# Fitting a minibinder to a strand edge and its neighboring helices

The surface this binder covered in the models had two parts: the exposed edge of a β-sheet, and a set of helices beside it. Both belong to the target, a molybdate ABC transporter substrate-binding protein from Thermomonosporaceae. The 75-residue minibinder laid its second strand along the sheet edge and its first helix across the helices, with a loop joining the two.

Target sequence: MRRFLACPMVCLLLLAGCGGPDGPRTITVFATSSLTEVFGELGAVYQRTRPGTRVRFVFAGSQELVRRLDDRRPVDVLATADADSMRAAGDHVPRSRVIARTGLTIAVAPGNPERIRGLADLAHPRLRVVLGAPSIPIGRYSRRALVTAGVTVRPASEEISARSVLTRVRTGEADAGIVYITDLRSAGAAADHVPIPADQNVTAAYRAGAVQDSAQQEAGAAFAGWLTSKTAQAVFRRHGFTVP

Starting binder: GPPKIKLTAEGEIILEDAPKQNIKLLVEALSIVVDARDGAISVEELFRRLDEAQRRAAAEGSPYPQVAVEVELPQ

Every structure here, and every gain, loss or tie, was computed rather than measured. Each trial made a substitution in the binder and compared it with the reference, meaning the best design up to that point.

## The loop after the first helix

The short version for A40P: likely much worse binding. The binder's Ala40 had only grazed the target's Thr167 and Thr171, yet with proline there the complex could not be modelled with confidence. So faint a contact hardly explains the drop. Proline restricts the backbone and removes an amide hydrogen, which may have disturbed the binder's own loop.

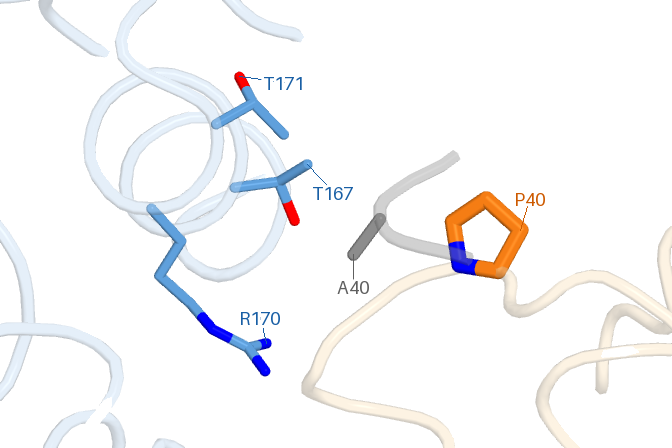
A40P, overlaid on the reference pose near the target's Thr167, Arg170 and Thr171, with the old side chain gray, the new one orange and target residues blue. These views use one predicted model apiece and draw its polar contacts as dashes; the text goes by what most predictions agree on, which may be fewer bonds.

The next trial evaluated G39Y, and the result was predicted to be a looser binder than the reference. Gly39 had brushed the target's Thr167, while the much larger tyrosine found no lasting contact. Glycine can adopt backbone angles that other residues find costly, and this loop may have relied on that freedom.

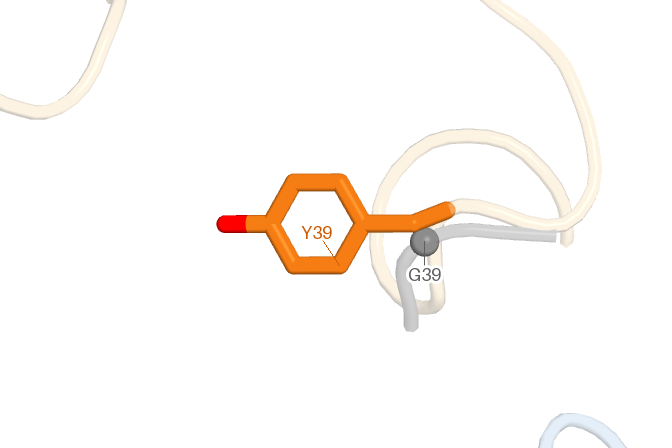
G39Y, with no target residue close enough to be drawn.

## The sheet edge and the connecting loop

As a result of A18S, predicted affinity increased. Ala18, in the connecting loop, had packed on the target's Ala44 and hydrogen-bonded to Gln47 through its backbone. Serine kept only the hydrogen bond, but its neighbors engaged: the binder's Asp17 gained packing on Gln47 and a backbone hydrogen bond with Val55, and Pro19 settled on Arg54. Farther off, the binder's Glu12 lost contact with Val58, and Leu26 with Gly40. The benefit probably came from a better-seated loop. This design became the reference.

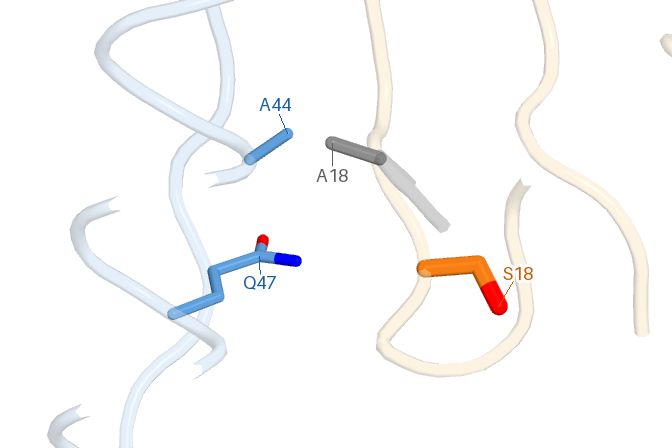
A18S beside the target's Ala44 and Gln47.

I13Y was examined next, and the predicted call was sharply reduced binding. Ile13, on the binder's strand, had packed on the target's Phe59 and paired with its backbone. Tyrosine still touched Phe59, but the pose shifted: its backbone bonded to Phe57 instead, and the binder's Leu15 lost its own bond to that residue. The binder's Glu12 traded its salt bridge with Arg68 for one with Arg56, which Ile14 now also touched. The larger ring apparently pushed the strand out of register.

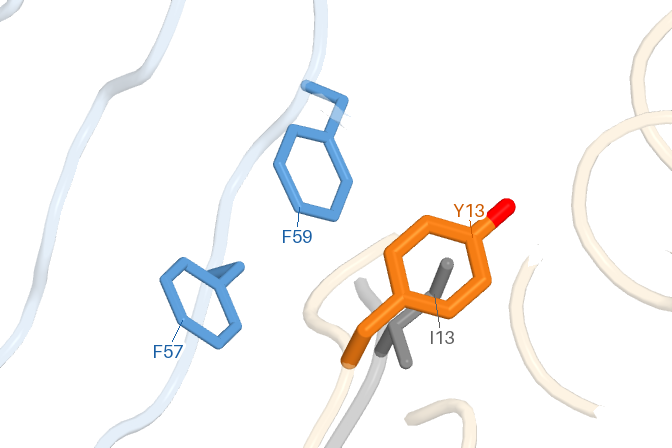
I13Y with the target's Phe57 and Phe59, the old binder overlaid on the new pose.

With D17L swapped in, the design ended up a stronger binder in the model. Leucine kept the aspartate's packing on the target's Gln47 and its backbone bond with Val55, and added packing on Gly43. A helical glycine leaves a shallow hollow, which a nonpolar side chain can plausibly fill more cheaply than a charged one that must shed water. Elsewhere, the binder's Leu15 gained contact with Phe59 and Leu30 with Glu37, while Val27 exchanged Glu41 for His239. The reference now carried D17L/A18S.

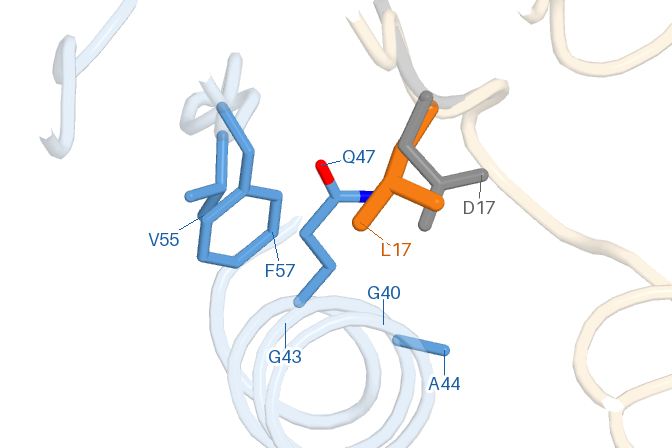
D17L among the target's Gly40, Gly43, Ala44, Gln47, Val55 and Phe57.

The short version for P19D: likely no change. The binder's Pro19 had rested on the target's Arg54. Aspartate replaced that packing with a salt bridge and added a backbone hydrogen bond to Gln47. Salt bridges at an interface rim compete with water, which may be why this one brought no clear gain. Proline stayed.

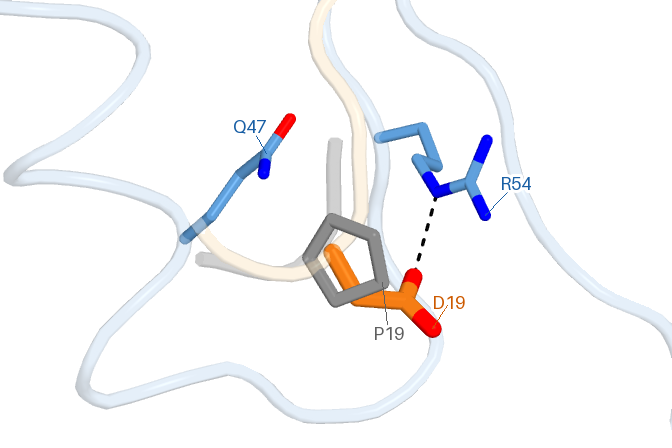
P19D with the target's Gln47 and Arg54.

When I14F was evaluated, the resulting binder was predicted to be about as tight as the reference. Ile14 had only skimmed the target's Arg56, Phe57 and Val58. Phenylalanine packed on Val58, and the binder's Leu17 picked up Phe57. Side chains alternate faces along a strand, so position 14 points away from its two phenylalanine-packing neighbors, perhaps leaving room for bulk without much reward. It was not kept.

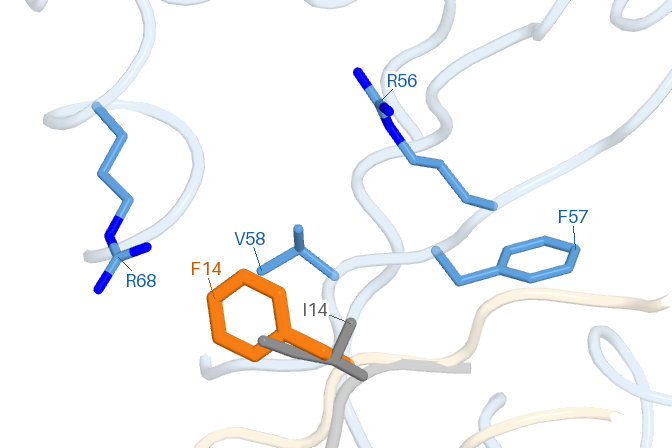
I14F near the target's Arg56, Phe57, Val58 and Arg68.

As a result of L15E, predicted affinity fell steeply. The binder's Leu15 had paired with the backbone of the target's Phe57 and packed on both Phe57 and Phe59. With glutamate, no reliable binding arrangement emerged. The likely reason is that a charge had replaced a hydrophobic anchor, against aromatic rings that offered nothing to compensate it.

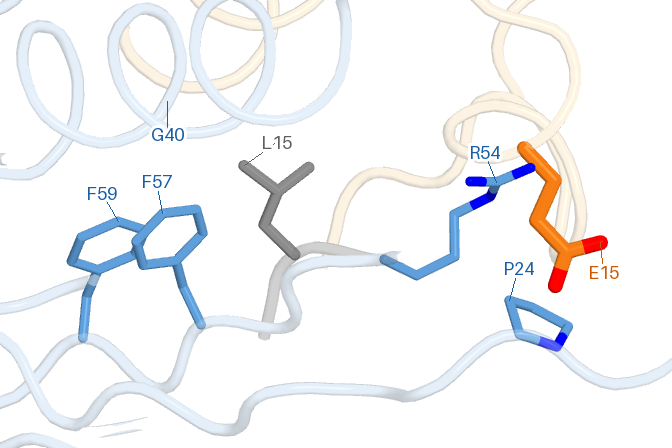
L15E, overlaid on the reference pose, with the target's Pro24, Gly40, Arg54, Phe57 and Phe59.

For P19E, the predicted call was no real effect on binding. Glutamate gave up proline's packing on the target's Arg54 and made a backbone hydrogen bond to Gln47, without the salt bridge that aspartate had formed. The binder's Leu26 also regained Gly40. Three residues with different contacts had now fared alike at position 19, suggesting a tolerant site, and the reference kept its proline.

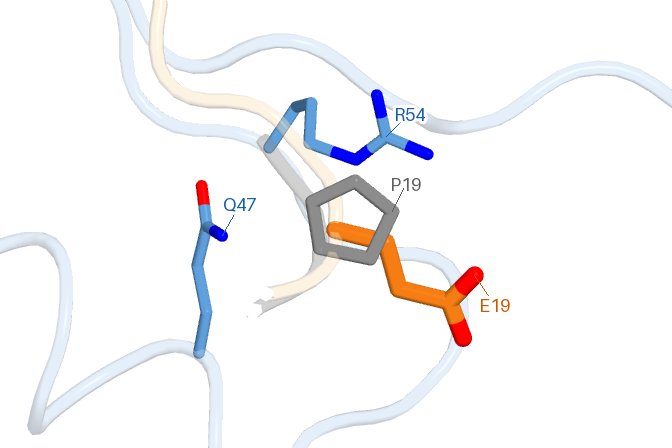
P19E with the target's Gln47 and Arg54.

## The binder's tail and the interface rim

With L73S swapped in, the design was expected to bind much like the reference. This position lies in a loop near the binder's C-terminus, and neither leucine nor serine made steady contact with the target. The change in polarity presumably had little to act on, and it was not carried forward.

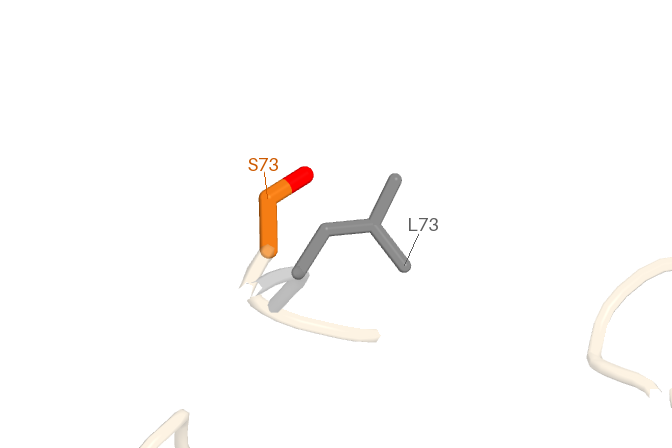
L73S, with no target residue near enough to be shown.

The short version for S18W: likely no change in binding. Tryptophan preserved serine's backbone hydrogen bond to the target's Gln47 and added packing on Arg54. Indole rings often sit well against arginine, but this contact gave no evident advantage. That such different side chains tied fits the idea that position 18 worked mainly through the loop's backbone. Serine stayed.

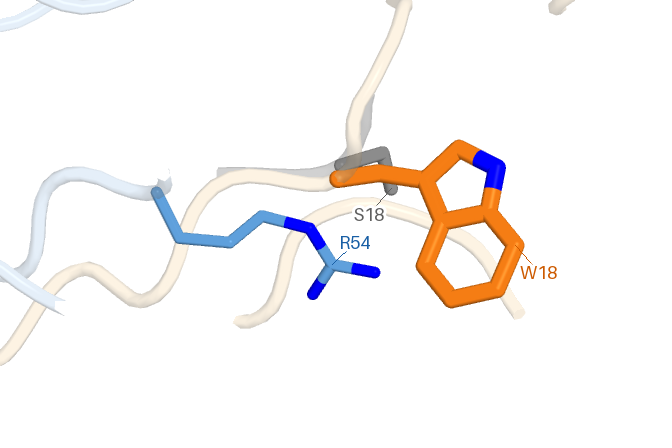
S18W beside the target's Arg54.

## Across the helical face

V27R was evaluated next and gave a binder predicted to be roughly as tight as the reference. Val27, on the binder's first helix, had packed on the target's Glu37 and His239. Arginine did the same, and the binder's Leu26 touched Gly40 again. No salt bridge appeared despite the nearby glutamate, so arginine's long carbon stem may simply have stood in for valine. The reference was unchanged.

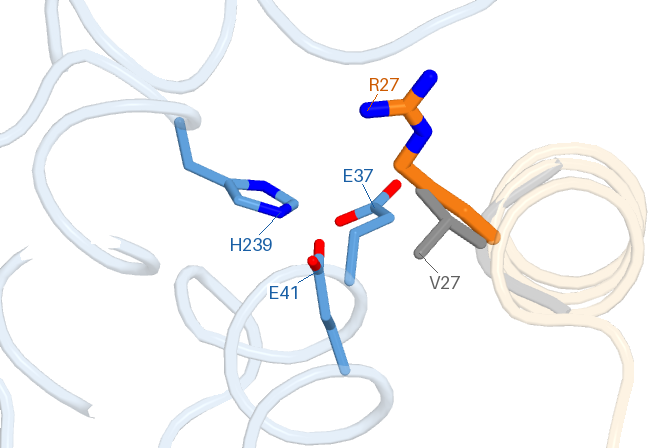
V27R with the target's Glu37, Glu41 and His239.

Under D38T, predicted affinity held. At the end of the same helix, Asp38 had packed on the target's Arg163, Ser164 and Thr167. Threonine kept those contacts and hydrogen-bonded to Thr167, which the binder's Ala40 now packed on too. However, the binder's Arg37 lost its hydrogen bond to Ser33. The gains and the loss may have cancelled, and aspartate remained.

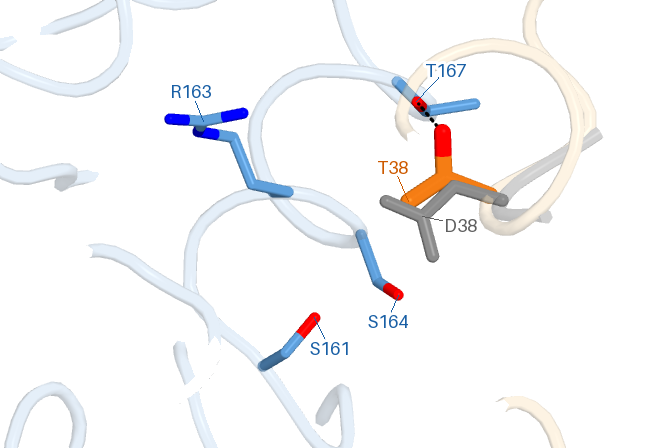
D38T near the target's Ser161, Arg163, Ser164 and Thr167.

## Charges along the strand

The predicted call on E16Q was essentially unchanged binding. The binder's Glu16 had packed on the target's Arg56 and formed a salt bridge with it. Glutamine, similar in shape but neutral, made only glancing contact with Thr26, Arg54, Val55 and Arg56. That ion pair therefore seemed to contribute little, though the reference kept it.

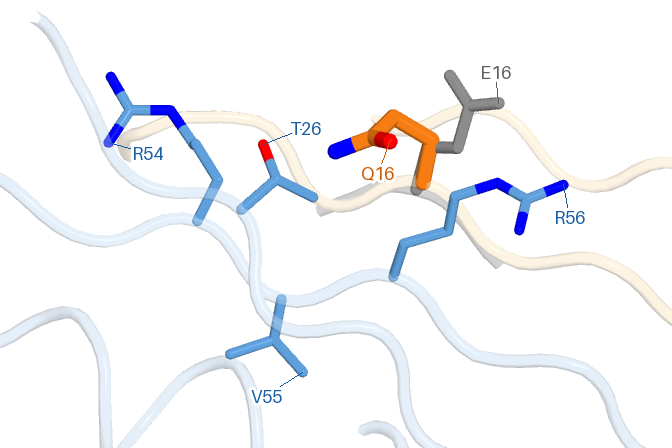
E16Q with the target's Thr26, Arg54, Val55 and Arg56.

Swapping in E12R left a far weaker binder in the model. The binder's Glu12 had formed a salt bridge with the target's Arg68, despite lying close to Glu64. Arginine packed on Ala60 and Arg68, but brought its positive charge near both Arg68 and the target's Arg73. New contacts from the binder's Leu17 to Phe57 and Ala40 to Thr167 did not make up for it. Turning attraction into repulsion was the probable cause, although this trial could not separate the lost bridge from the added charge.

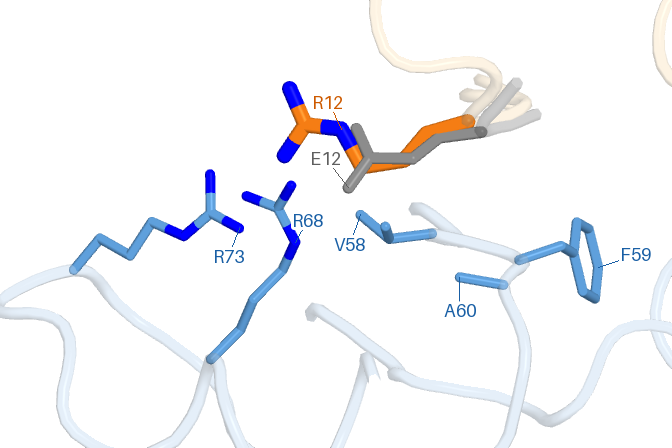
E12R among the target's Val58, Phe59, Ala60, Arg68 and Arg73.

## The middle of the first helix

The short version for L30S: likely far worse binding. The binder's Leu30 had packed on the target's Thr36 and Glu37, and the serine variant could not be placed on the target with confidence. Even polar residues offer carbon surfaces to pack against. Serine was probably too small and polar to cover them, and it is also less favorable in a helix.

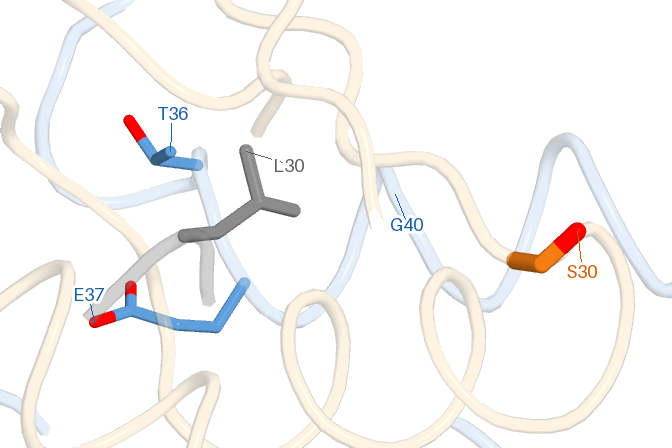
L30S, overlaid on the reference pose, with the target's Thr36, Glu37 and Gly40.

## What this target wants from a binder

The best design overall carried D17L/A18S. It was predicted to bind far better than the starting design, with a confidently modelled interface.

Final binder: GPPKIKLTAEGEIILELSPKQNIKLLVEALSIVVDARDGAISVEELFRRLDEAQRRAAAEGSPYPQVAVEVELPQ

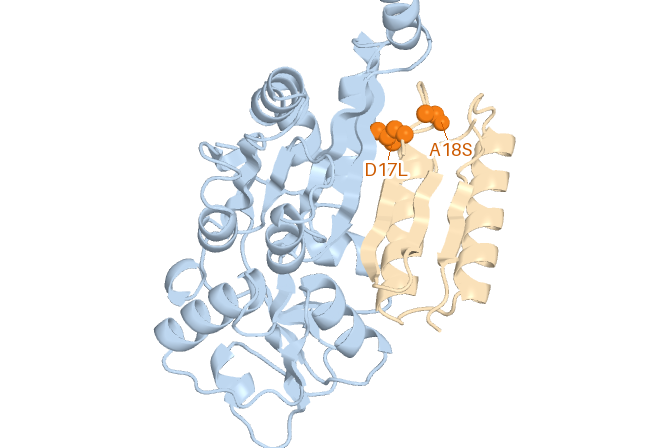
The whole final complex, with the target pale blue, the binder pale orange and the side chains that differ from the start as orange spheres.

The predictions favor a strand held in register, with binder positions 13, 15 and 17 bonded to the backbones of the target's Phe59, Phe57 and Val55. They favor aliphatic side chains there: isoleucine at 13 and leucine at 15 against the phenylalanines, and leucine at 17 over Gly43. Serine at 18 suited the adjoining loop better than alanine.

They also favor glutamate at binder position 12, facing the target's Arg68, and leucine at 30, covering Thr36 and Glu37. Binder positions 14, 16, 19, 27, 38 and 73 tolerated the substitutions tried, and extra contacts there did not improve predicted binding.

The changes to avoid, by these predictions, are a bulky aromatic at 13, a buried charge at 15, a positive charge at 12 and a small polar residue at 30. The binder's Gly39 and Ala40 also look best left alone, even though they made little contact with the target.